# Mutating a minibinder against L-2-amino-thiazoline-4-carboxylic acid hydrolase

A loop tryptophan marked the binding site on this Cyanophyceae enzyme, L-2-amino-thiazoline-4-carboxylic acid hydrolase. The 92-residue starting minibinder lay against that tryptophan, crossed neighbouring helices and paired with a short target strand. All structures and binding effects described here were computed rather than measured.

Target sequence: MTPITMERFNAASESLGWAYRSLAQQVIHGFFAKHKDFYIEAALKDAAARGMPEEDYYKVLRDGSEDDLARYVAGRPGFGPAPLDPVEPVPTGPEFRQKYNTISLSSYNYCLLKVCRIVDTGPLTQVVSRIVRYHFEDSGYWEKNYLPQIAADKACRFRV

Starting binder: GKLKPLKITVTPADPYYEEDEIGVLIFKTDDKYIVKLIIKGKQYTIEFDADADWDDIKKWVKENYGVNLENAFVEELLPGEDPNDLYHAQIF

Each mutant was made from and compared with the reference, meaning the best design up to that point.

## L69I and E75D

For this double mutant, predicted affinity stayed about level with the starting design, which remained the reference. Binder residue 69 only grazed target W18 as either leucine or isoleucine. The shorter acid at binder position 75 kept the hydrogen bonds to target S106 and N109 and still lay against H29, although its backbone bond to that histidine disappeared.

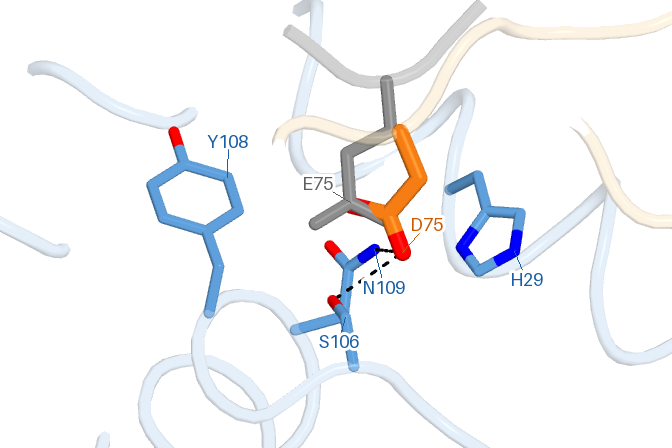
E75D with target H29, S106, Y108 and N109, showing the old side chain in gray, the new one in orange and target residues in blue. The close-ups each come from a single predicted structure, whose polar contacts are dashed; the description keeps to bonds found in a majority of the models.

## I91W

The model suggested that I91W left affinity higher than before, and this mutant became the reference. Isoleucine had touched target I103 and V128. Tryptophan kept those contacts and the backbone pairing with target N101, while also reaching M1, F9, Y20, A24 and F96. The indole probably filled a hydrophobic pocket that isoleucine had only partly occupied.

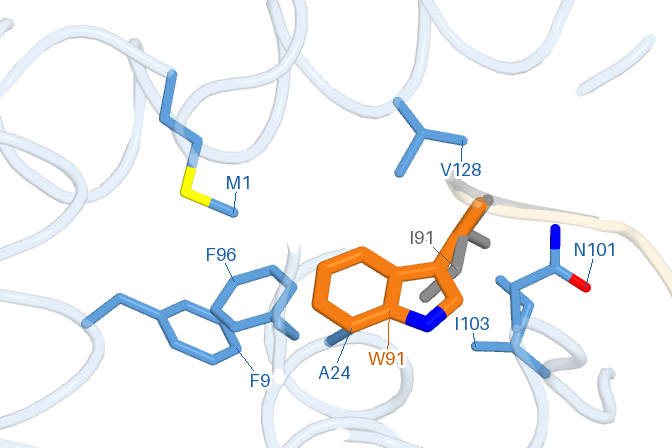
I91W among target M1, F9, A24, F96, N101, I103 and V128.

## L25R and D85E

This binder was predicted to bind more strongly than the reference, and both mutations were carried forward. Binder L25 had scarcely met the target, whereas the longer arginine donated a hydrogen bond to the backbone of target S104. Binder F27 also settled against target S106. Binder residue 85 went from brushing target S107 to having no steady contact, making arginine the likelier contributor, though neither mutation was tested alone.

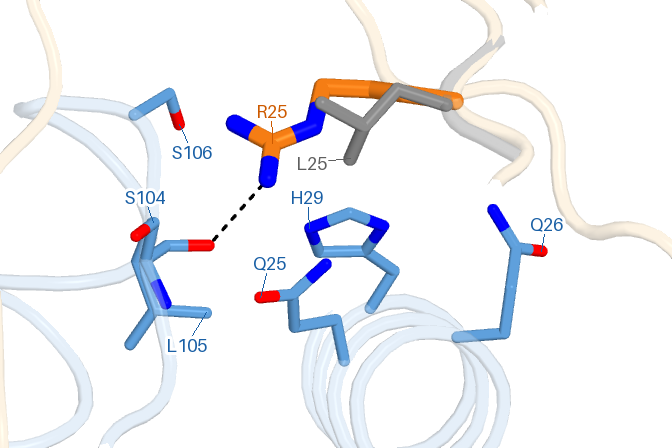
L25R near target Q25, Q26, H29 and S104 to S106.

## E75H

For the E75H mutant, predicted affinity fell relative to the reference. Glutamate had hydrogen-bonded to target H29, S106 and N109; histidine kept only the N109 bond and leaned on Y108. Binder R25 also lost its bond to target S104. A rigid ring seemed less suited than a carboxylate to this cluster of polar groups, and E75 stayed.

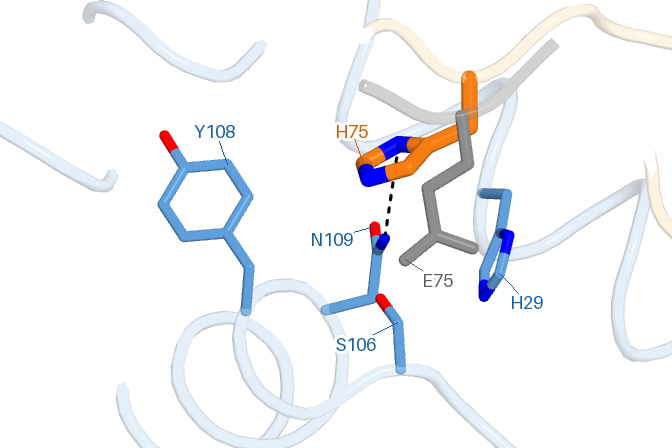
E75H beside target H29, S106, Y108 and N109.

## L86T

The model put affinity lower after L86T, so leucine was retained. Threonine still touched target S104, but binder R25 lost its bond to that residue and binder F27 parted from target S106. The larger leucine may have helped hold this patch together.

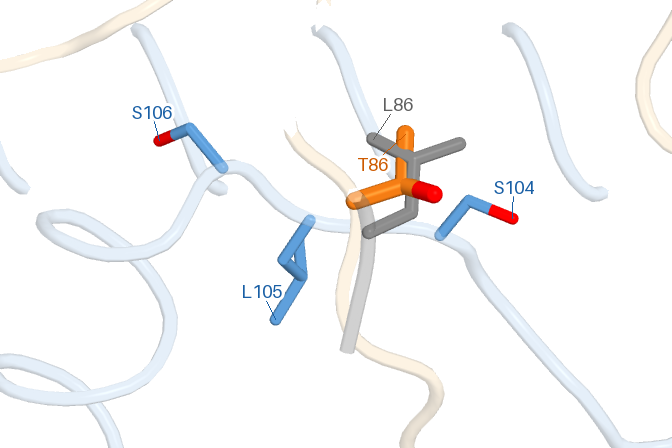
L86T against target S104, L105 and S106.

## H88T

This mutant was expected to bind about as strongly as the reference and was not adopted. Threonine preserved histidine's contact with target T102 but dropped its hydrogen bond to S104. New bonds from binder R25 to target S104 and from the binder F92 backbone to target R97 may have compensated.

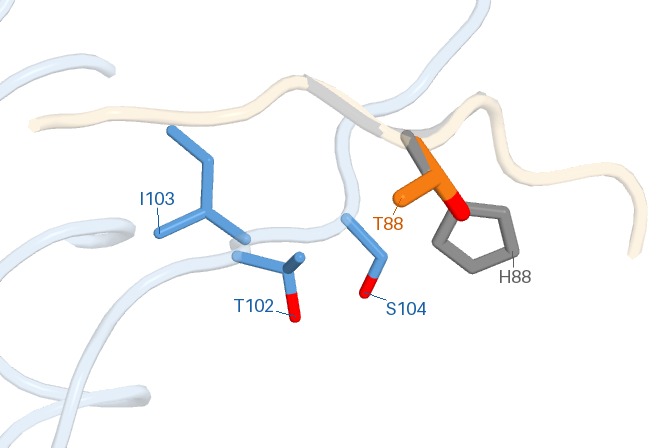
H88T alongside target T102, I103 and S104.

## A72Y

With A72Y, computed affinity fell sharply, and the mutation was discarded. Alanine had rested against the target's loop tryptophan, W18. Tyrosine added a hydrogen bond to W18 and contact with target Q26, but binder F27 and E75 lost interactions with target S106, as did binder H88 with target T102. Accommodating the bulky ring probably displaced other parts of the interface.

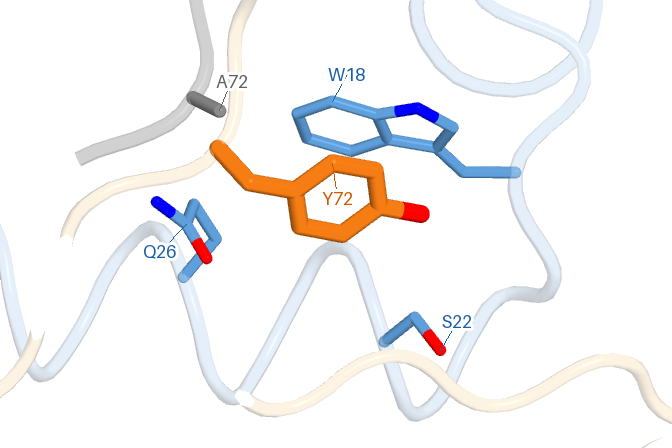
A72Y with target W18, S22 and Q26.

## L86V

The model suggested that L86V left affinity lower than before, and leucine again stayed. Valine maintained contact with target S104, while binder F27 lost contact with target S106. Since nonpolar valine and polar threonine both fell short, their shared short, beta-branched shape was a likelier cause than polarity.

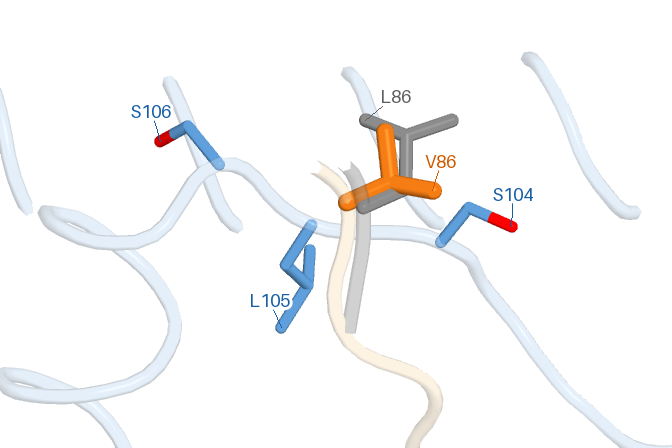
L86V against target S104, L105 and S106.

## H88Q

The H88Q binder was predicted to bind more strongly and became the reference. Glutamine gave up histidine's contact with target T102, kept the hydrogen bond to S104 and added one to R21. Binder A89 also gained contact with target Y110. The flexible amide apparently bridged the target's strand and a helix, which neither histidine nor threonine had done.

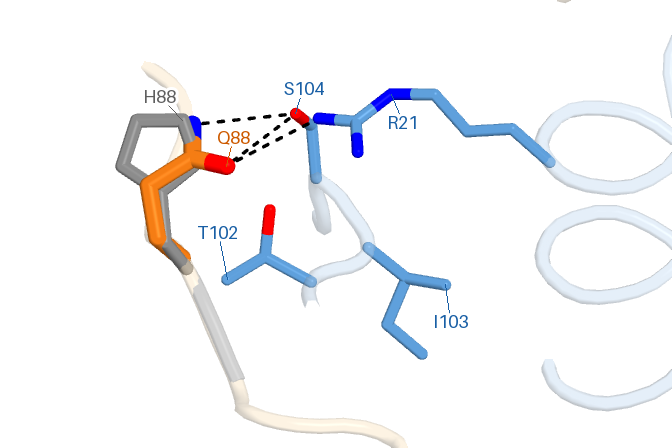
H88Q with target R21, T102, I103 and S104.

## Y16E

For Y16E, predicted affinity dropped below the reference, so tyrosine was kept. Its contact with target R21 gave way to a salt bridge and a backbone hydrogen bond, while binder V74 and E75 lost their backbone bonds to target H29. Charged groups are costly to strip of water, and the new pairing may not have repaid that cost and the losses elsewhere.

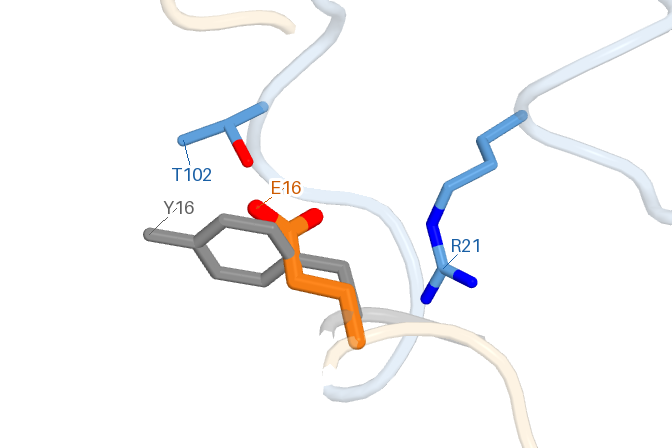
Y16E near target R21 and T102.

## A89E

Modelling indicated lower affinity with A89E, which was set aside. Glutamate retained alanine's backbone pairing with target I103 and contact with Y110, and extended to L124. That placed a charge among largely hydrophobic side chains, a plausible penalty. Binder E76 also lost its salt bridge to target K36.

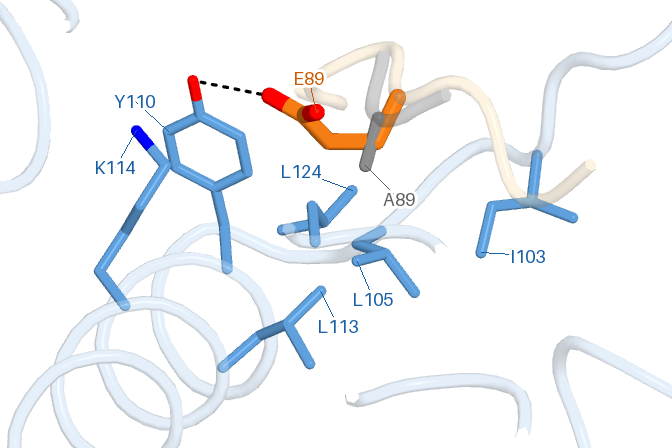
A89E among target I103, L105, Y110, L113, K114 and L124.

## R25T and E75Q

This mutant was predicted to bind far more weakly than the reference, and neither mutation was kept. Binder T25 only skimmed target Q25, Q26 and H29, without arginine's bond to the S104 backbone. Binder Q75 still bonded to target S106 and N109, but it and neighbouring V74 lost their backbone bonds to target H29. Lost reach at 25, lost charge at 75 or both could have been responsible.

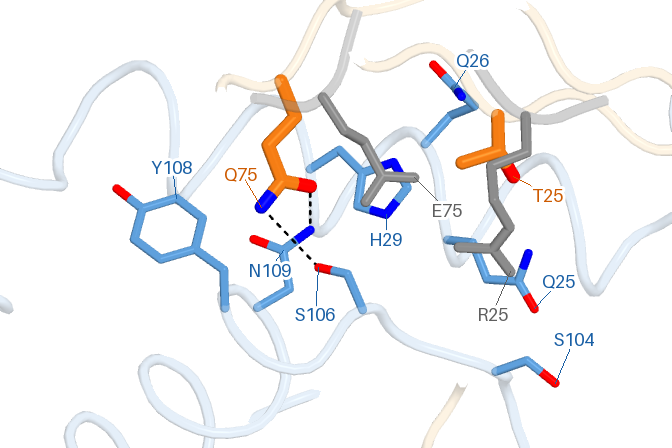
R25T and E75Q with target Q25, Q26, H29, S104, S106, Y108 and N109.

## Y87Q and Q88K

For this pair, computed affinity fell far below the reference, which stood. Binder Q87 kept the backbone pairing with target L105 and contact with Y110, but lacked tyrosine's contacts with R62 and S107. Binder K88 lost glutamine's bonds to target R21 and S104, and that arginine may have repelled its positive charge. The two effects could not be separated.

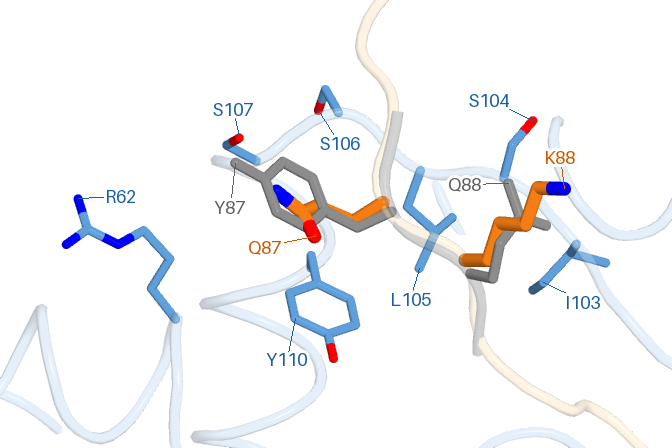
Y87Q and Q88K with target R62, I103 to S107 and Y110.

## W91I

The model suggested that reverting to isoleucine left affinity much lower, so tryptophan stayed. Backbone pairing with target N101 and contacts with I103 and V128 survived, but residue 91 no longer reached target M1, F9, A24 or F96. This supported the inference that filling the pocket mattered.

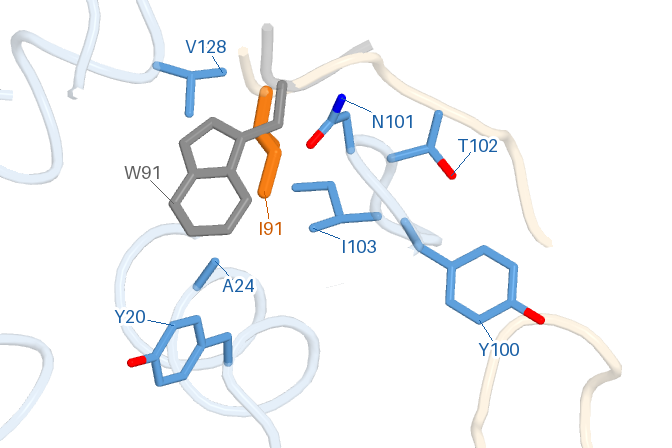
W91I among target Y20, A24, Y100 to I103 and V128.

## Y16A and A89V

This binder was expected to bind about as strongly as the reference and did not replace it. Binder residue 16 exchanged contact with target R21 for Y100. Binder V89 kept alanine's interactions and also reached target L113 and L124, while binder Q88 lost its bond to target S104. Both mutations may have been neutral, or a gain from one may have masked a loss from the other.

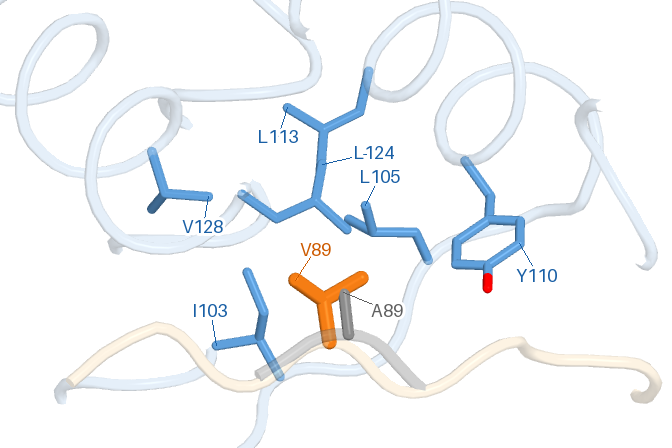
A89V among target I103, L105, Y110, L113, L124 and V128.

## L78F

For L78F, predicted affinity rose, and the mutant became the reference. Leucine had rested on target Y108 alone, whereas phenylalanine also met Y58, S107 and C111. Binder E76 gained contacts with target A33 and Y108. The broader aromatic packing apparently outweighed losses that included binder R25's bond to target S104 and binder F27's contact with target S106.

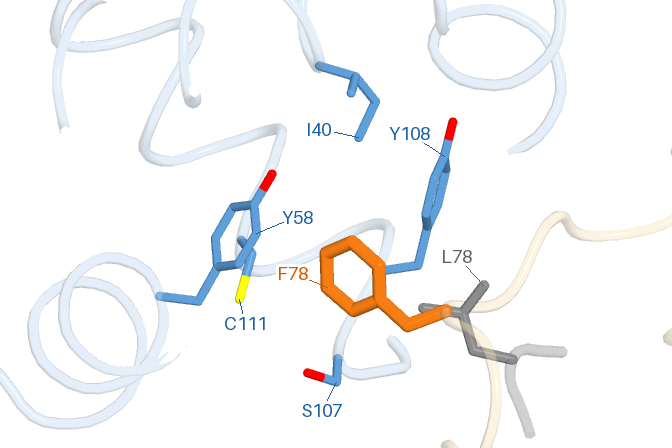
L78F with target I40, Y58, S107, Y108 and C111.

## The resulting design

The best design carried L25R, L78F, D85E, H88Q and I91W. It was predicted to bind far better than the starting binder, and its interface was modelled with confidence.

Final binder: GKLKPLKITVTPADPYYEEDEIGVRIFKTDDKYIVKLIIKGKQYTIEFDADADWDDIKKWVKENYGVNLENAFVEELFPGEDPNELYQAQWF

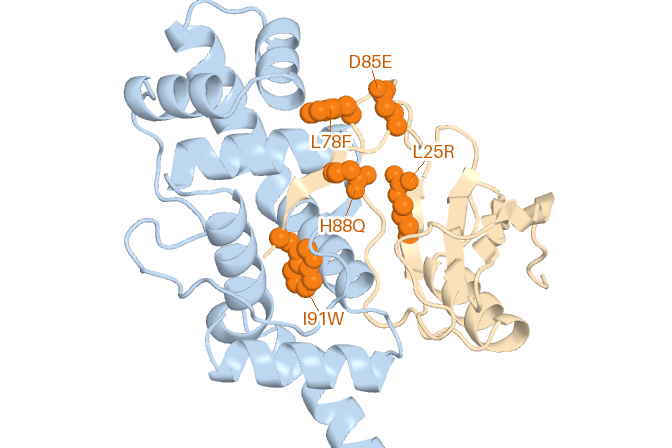
The final complex, with the target in pale blue, the binder in pale orange and side chains that differ from the start as orange spheres.

## What this target wanted from a binder

The predictions favored a binder whose backbone at positions 87, 89 and 91 paired with target L105, I103 and N101. The best-supported side chains were tryptophan at binder 91, in the pocket lined by target F9, A24 and F96; phenylalanine at 78, against target Y58 and Y108; and glutamine at 88, bonding to target S104.

They also favored keeping leucine at binder 86, a small residue at 72 against target W18, a small nonpolar residue at 89 and an acid at 75. Binder R25 and Y87 appeared worth retaining, although that evidence came only from double mutants and R25's hydrogen bond was absent from the final model.

The binder changes to avoid were a bulky ring at 72, histidine at 75, short branched residues at 86, and glutamate at 16 or 89. Several of these added local contacts yet lowered predicted affinity while interactions elsewhere were lost.